The target is the tRNA-uridine aminocarboxypropyltransferase from Simiduia.

Target sequence: MRALCPHCRLSATACLCASAVPLRAATELLVLQHPDEVRHPKNTLRLARLCLPEIQVRVGESPQDFADLPQWIGSRRALLCYPDDTSATLEQVAPPELLIFIDATWRKAYKILQLNPWLQALPRCHFDAAPEGDYRLRKTSRAGGLSTLEAIAYGLNCVESADYSALNQLQALWVERMQGFMPEDVRQRYEP

Starting nanobody, numbered sequentially along the chain: QVQLVESGGGLVQAGGSLRLSCAASRRIFFNYYYAWFRQAPGKEREFVAKINFSGSDTTYGDSVKGRFTISRDNAEYLVYLQMDSLKPEDTAVYYCAARRIFGGYDDGGGRWYWGQGTQVTVSS

Modelled complex:
Amino acid sequence: MRALCPHCRLSATACLCASAVPLRAATELLVLQHPDEVRHPKNTLRLARLCLPEIQVRVGESPQDFADLPQWIGSRRALLCYPDDTSATLEQVAPPELLIFIDATWRKAYKILQLNPWLQALPRCHFDAAPEGDYRLRKTSRAGGLSTLEAIAYGLNCVESADYSALNQLQALWVERMQGFMPEDVRQRYEP
Amino acid sequence: QVQLVESGGGLVQAGGSLRLSCAASRRIFFNYYYAWFRQAPGKEREFVAKINFSGSDTTYGDSVKGRFTISRDNAEYLVYLQMDSLKPEDTAVYYCAARRIFGGYDDGGGRWYWGQGTQVTVSS
């Protein structure tokens, strides 16, 4: 038996590649991936790329790692999906040509932002109707905010007014195969 | 914002049946596991049923096993609770509940998010 599928990183019996629905986005996508995320077992960018292979990925943290990006972006209207006090509601702005995401933990995403002045200069966006209330990237704990796949699906849905839920379905299937059914603790305290 | 909308509650005679529905928006439907809970007046909220993404695994509270069936329609973004052989002790507000499928390394004990509830009343 092979150890892991080279594309989805699951065992042969759990492989998701046949379940990945090919998608095409009109909006270009760039993901800045922290090096610690590249081989992370719970990395969801790999899953998103099974459906959207045209996603551009740059691995790094420092300006040297991203030296080509200001020129590659050029004059395209780009938005960085990073919520803060200055970010605009994505649902209410003109659709960008390029959406940019950071695939990193909250603290590492902040460091990437602080190290890269060209990135700091980009307009920022957040999701008004994101799952779990306000946009949660800044409040990320292990139980918090959106995964990178969820953020991509939500962002494309907002910008294109199109259904990208095939991404979310693939993630759900992945979790089911990696973790089995939901944990057995069904008597947790409940707050109505 | 997680918005869950229950429907299908009402008044029914003992021995009768009802089917409850839970709707979530297509944008969030696949990010959550779904379950039904109920709360009778003066009692704590009680687990009724839960279902996984594929519908292949279901779990029921002891008081409803064999009488209630949870199901889902992933194409229509709906979760159902079929309640058969209803008894007066099934009278309660029934809540659809959702919990994140994915929350990182330690997501085994996440919190439930609740709908507004729908009243089911079973008369003898």

Every structure and binding outcome here comes from computational prediction, and none was measured.

In the first round, the I51V+N52H+R99L variant showed sharply reduced predicted binding. The binder's N52, in CDR2, had hydrogen bonded to the target's E176 and rested against F181, while its I51 only grazed F181 and its R99 had no stable partner. A bulkier histidine may not have fitted at 52, but the variant could not be placed reliably, and the mutations were not tested separately.

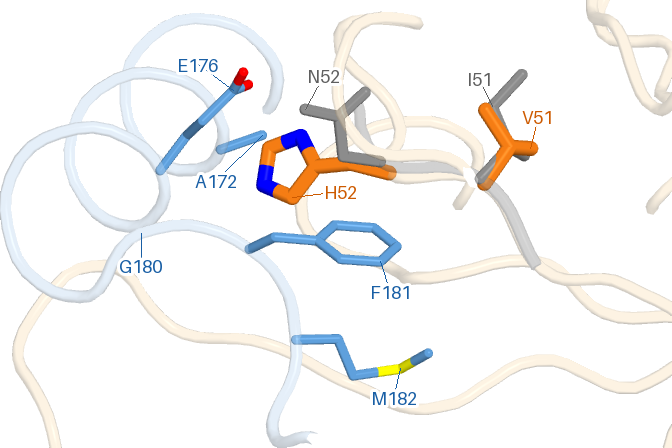
N52H and I51V near the target's E176, F181 and M182, with old side chains in gray, new ones in orange and target residues in blue. Each close-up shows one of several predicted models, with close polar atoms joined by dashes; a bond that most other predictions lack is treated as absent in the text.

With F30Q+K50H+T59M in place, the binder was predicted to fall far short of the parent sequence, still the starting design. Its F30, in CDR1, had lain across the target's S165, N168 and Q169. Its K50 had reached the backbone of the target's M182 and P183, a span histidine would struggle to cover, while its T59 only brushed F181. Either the lost ring or the lost reach could explain why no convincing complex formed.

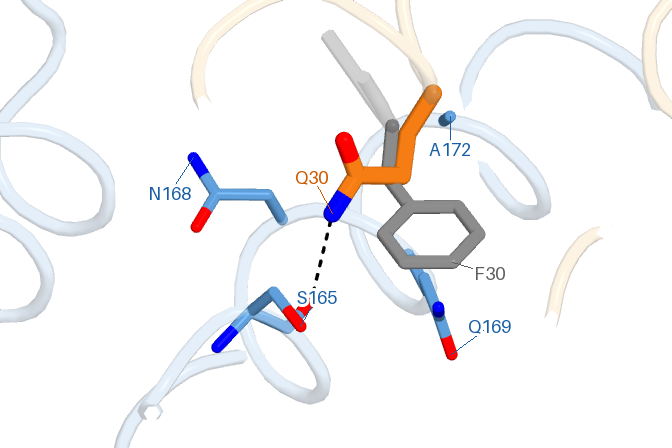
F30Q beside the target's S165, N168, Q169 and A172.

Engineered into the parent sequence, T59S roughly preserved predicted binding. Serine skimmed the target's F181 just as threonine had, suggesting that the missing methyl group contributed little. The binder's F53 picked up a contact with the target's E176, but the mutation was not kept.

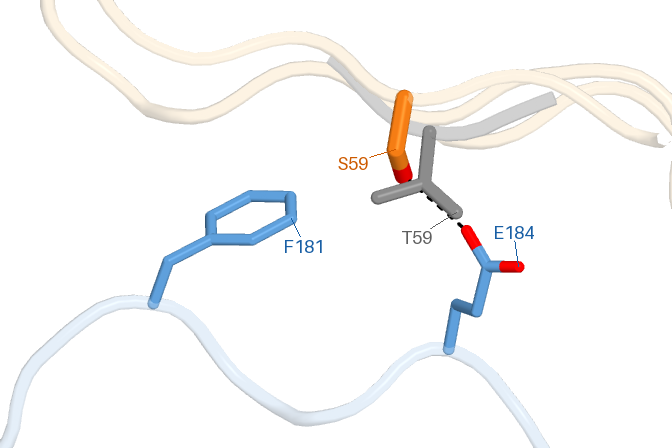
T59S near the target's F181 and E184.

The R100N variant showed a steep drop in computed binding. The binder's R100, in CDR3, had formed a salt bridge with the target's E150. Asparagine is neutral and much shorter, and with it the binding mode became uncertain. Since nothing else changed, this pointed to a need for a long, positively charged side chain here.

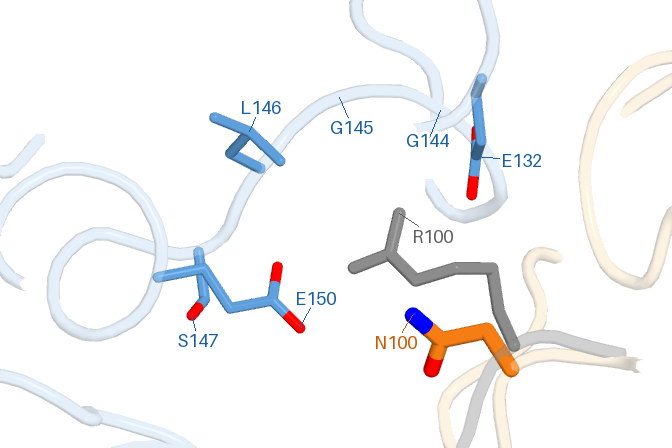
R100N near the target's E132, S147 and E150.

Carrying F53L+Y105F, the binder appeared to badly underperform the parent sequence in the prediction. Its F53 had covered the target's Q169, A172 and L173, and its Y105 had leaned on the target's K42. Leucine gave up a flat aromatic face and phenylalanine a hydroxyl, but with no dependable pose to inspect, neither loss could be singled out.

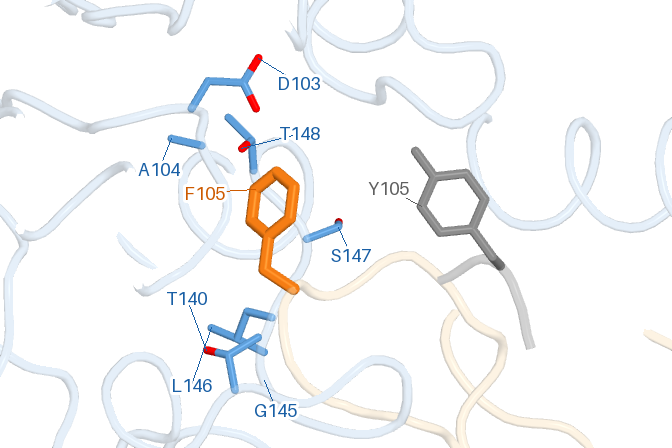
Y105F with the target's D103, T140, L146 and S147.

Introducing I28V+I51F greatly loosened modelled binding. The binder's I28 had rested on the target's P131, and its I51 had made only glancing contact with F181. Such modest contacts did not explain the failure to find a clear pose, though a large ring at 51 might have disturbed the nanobody's own packing.

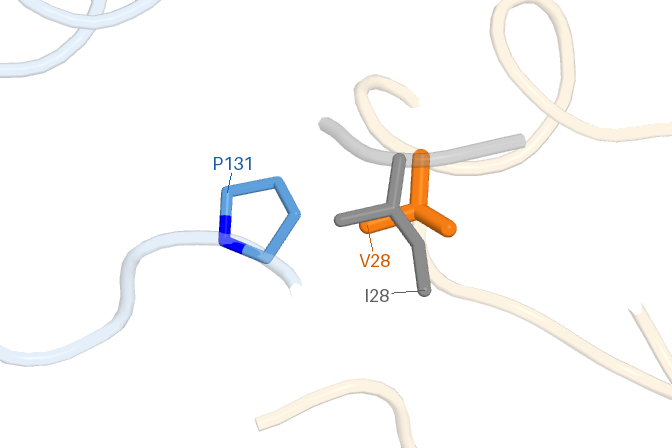
I28V next to the target's P131.

The G110V variant showed essentially unchanged predicted binding. Neither glycine nor valine held a steady contact with the target, so this CDR3 position seemed to have room for a branched side chain without profiting from valine. The parent sequence stayed as it was.

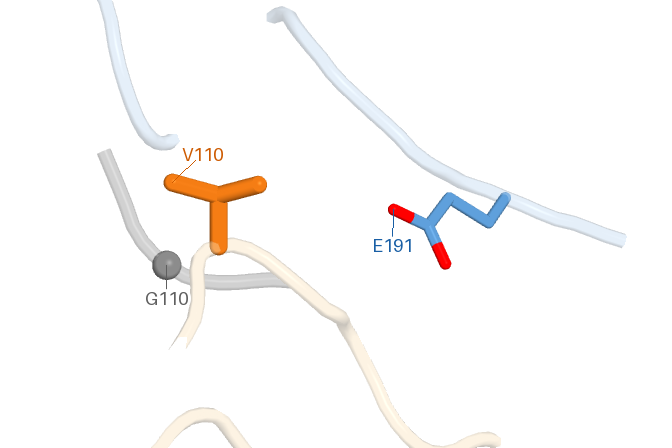
G110V near the target's E191.

With Y32L+F102G, the binder was expected to bind far more weakly than the parent sequence. Its Y32 had hardly met the target's P131, but its F102 had nestled among the target's K42, T44, S147, Q171, W174 and V175. Glycine would leave that space empty and make CDR3 floppier, a plausible reason the complex became ill-defined, although Y32L may have contributed.

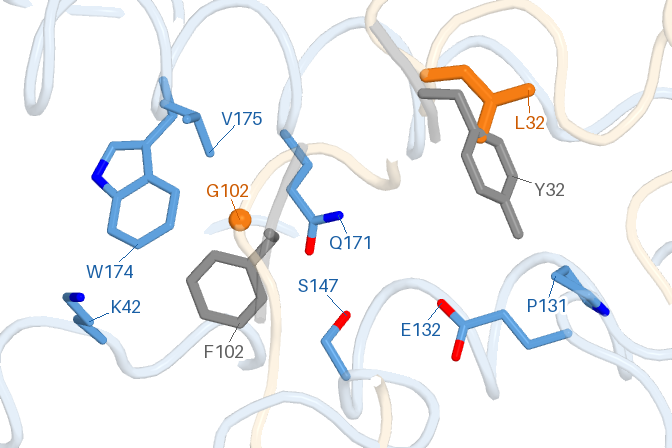
F102G and Y32L with the target's K42, P131, Q171, W174 and V175.

Added to the parent sequence, I28T+F53Y+G109P tightened predicted binding. The binder's Y53 kept the ring's contacts with the target's Q169, A172 and L173, and added a hydrogen bond to Q169, along with packing and a backbone hydrogen bond at E176. Its T28 still sat on the target's P131, and P109, like the glycine before it, stayed off the target. Elsewhere, the binder's N52 lost its hydrogen bond to E176, and its F102 lost touch with V175.

Tyrosine offered the most visible explanation, since it suits a helix surface that mixes greasy and polar groups, but proline could also have helped by stiffening CDR3. All three mutations went forward as the new parent sequence.

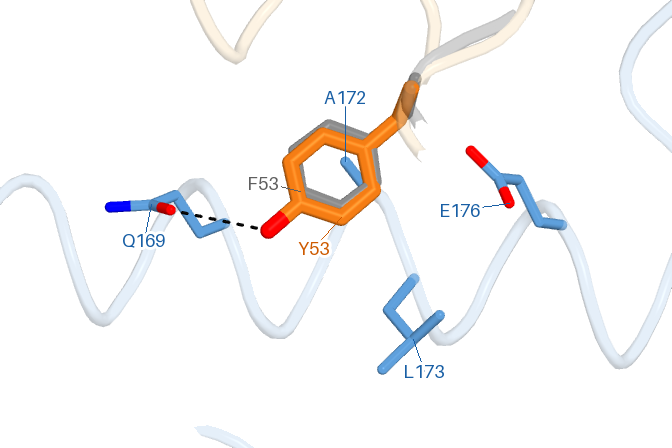
F53Y against the target's Q169, A172, L173 and E176.

The Y33V+Y53T+Y105S variant showed much poorer computed binding and no trustworthy pose. In the parent sequence, the binder's Y33 had contacted the target's F181, and its Y53 had covered the helix around A172. Its Y105 by now hydrogen bonded to the target's E37 and also touched H40, K42 and R142. Shrinking all these tyrosines at once probably removed too much contact surface.

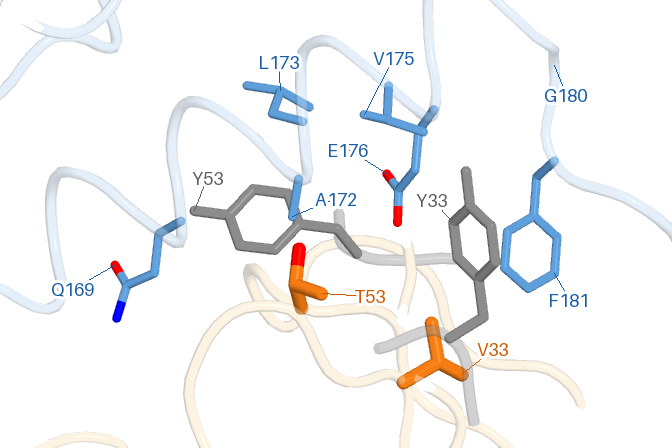
Y53T and Y33V near the target's Q169, A172, E176 and F181.

With Y53N alone, the binder was predicted to trail the parent sequence by a wide margin, with no settled position on the target. Asparagine can form hydrogen bonds, but it cannot spread over the target's A172 and L173 as tyrosine did. Together with the earlier variants carrying leucine and threonine, this suggested that the aromatic ring itself mattered at 53.

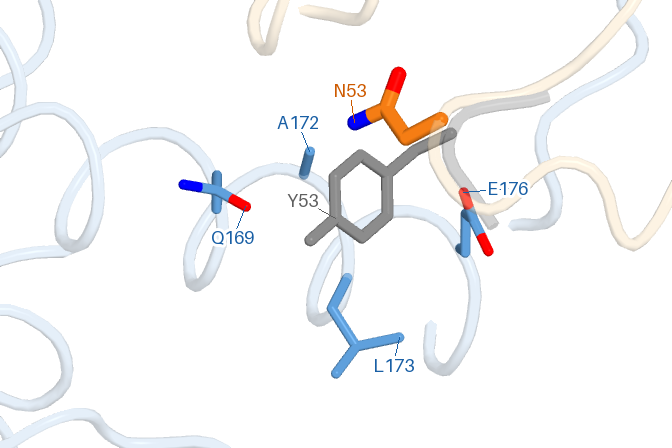
Y53N beside the target's Q169, A172, L173 and E176.

Built into the parent sequence, F30H+T58M severely weakened predicted binding and left the docking unresolved. The binder's T58 had no lasting target contact, so suspicion fell on its F30. A smaller, more polar ring may have covered the target's S165, N168 and Q169 less well, though an indirect effect of the methionine could not be excluded.

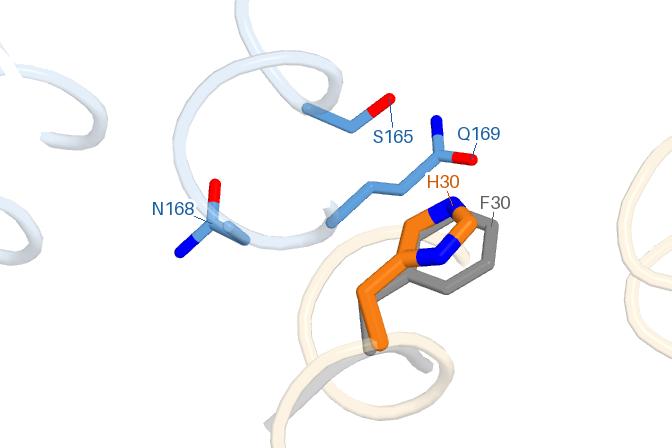
F30H beside the target's S165, N168 and Q169.

The Y33W variant showed a large loss of modelled binding. The binder's Y33 had lain against the target's F181, and tryptophan gave no reliable arrangement in its place. Being aromatic was apparently not enough: the wider ring may have been crowded, or the tyrosine hydroxyl may have been missed.

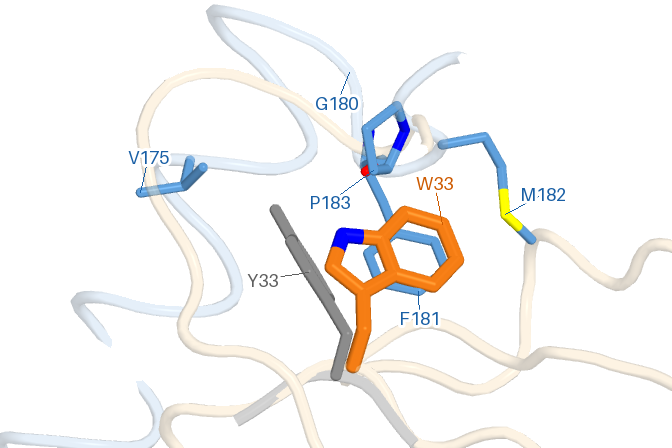
Y33W near the target's V175, F181 and M182.

With F102L in place, the binder was predicted to outbind the parent sequence. Its F102 had been touching the target's T44, S147, Q171 and W174, whereas leucine met Q171 and V175. The whole pose shifted, and the binder's Y105 let go of the target's E37 and H40. These thinner contacts did not explain the gain by themselves. Perhaps leucine let the nanobody settle better while retaining hydrophobic bulk that glycine had lacked. F102L joined the parent sequence.

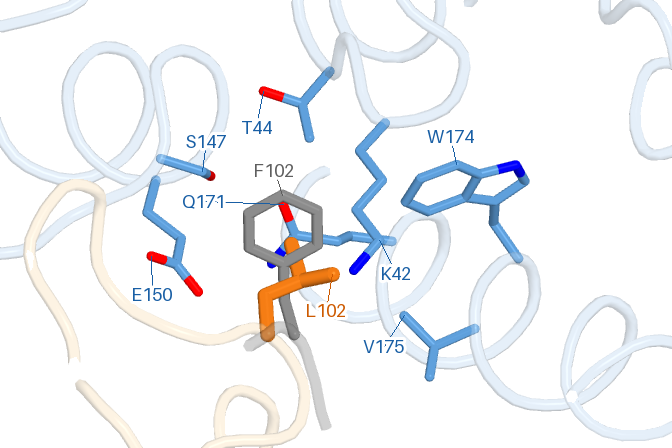
F102L among the target's T44, S147, Q171, W174 and V175.

Engineered into that sequence, R27N+G110T strengthened predicted binding. The binder's R27 had been resting on the target's Y154, and N27 instead hydrogen bonded to the target's N157, a natural pairing of amides. Position 110 again made no steady contact. The new bond was the likelier cause, though it was not isolated, and both mutations were carried forward.

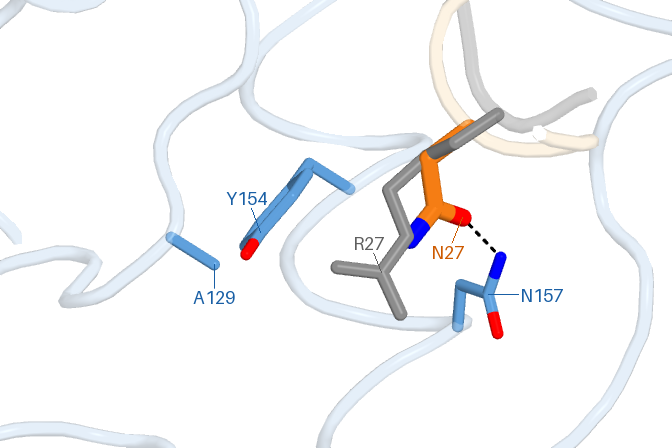
R27N near the target's A129, Y154 and N157.

The F30Y+S54K+Y113K variant showed greatly reduced predicted binding. The binder's S54 had hydrogen bonded to the target's E176 through both backbone and side chain, a close arrangement that lysine might disrupt despite its complementary charge. Its F30 gained a hydroxyl where it had fitted against the target's S165, N168 and Q169, while its Y113 had no steady contact to lose. Without a credible pose, the cause stayed open.

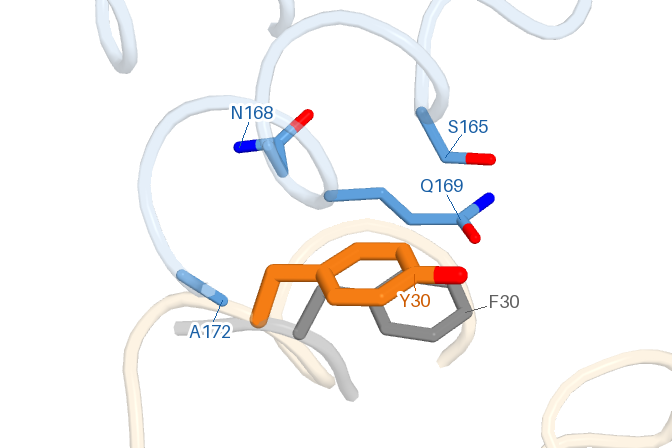
F30Y beside the target's S165, N168, Q169 and A172.

The best design overall carried R27N+I28T+F53Y+F102L+G109P+G110T. It was predicted to bind far better than the starting nanobody, through a confidently modelled interface.

Final sequence: QVQLVESGGGLVQAGGSLRLSCAASRNTFFNYYYAWFRQAPGKEREFVAKINYSGSDTTYGDSVKGRFTISRDNAEYLVYLQMDSLKPEDTAVYYCAARRILGGYDDGPTRWYWGQGTQVTVSS

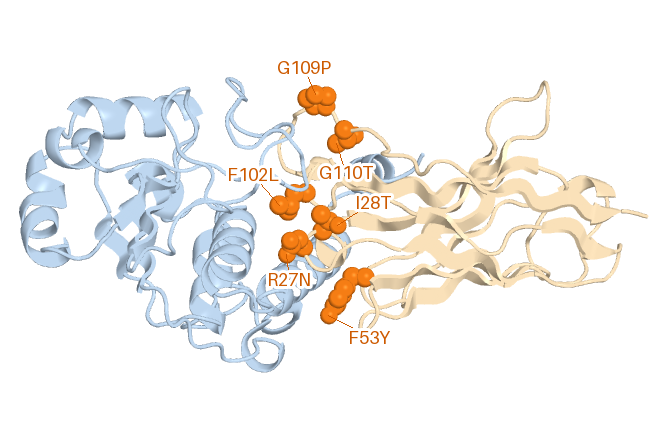
The final complex, with the target in pale blue, the binder in pale orange and side chains that differ from the start as orange spheres.

For this target, the predictions favor a binder that covers the helical surface from S165 to E176 with hydrophobic side chains and anchors them with polar contacts. On the binder, that means phenylalanine at 30, an aromatic ring at 53, isoleucine at 101, and leucine in preference to phenylalanine at 102. Tyrosine at 53 can also hydrogen bond to the target's Q169. The binder's R100 supplies the positive charge for the target's E150, and its small S54 bonds to E176. Its R26 and N27 engage the target's N157, and its N31 engages N168.

The clearest changes to avoid are asparagine at binder positions 53 or 100 and tryptophan at 33, each of which sharply cut predicted binding on its own. Every variant that replaced F30 also fared poorly, although always alongside other mutations. Binder positions 59 and 110 tolerated small substitutions, making them the safer places to vary.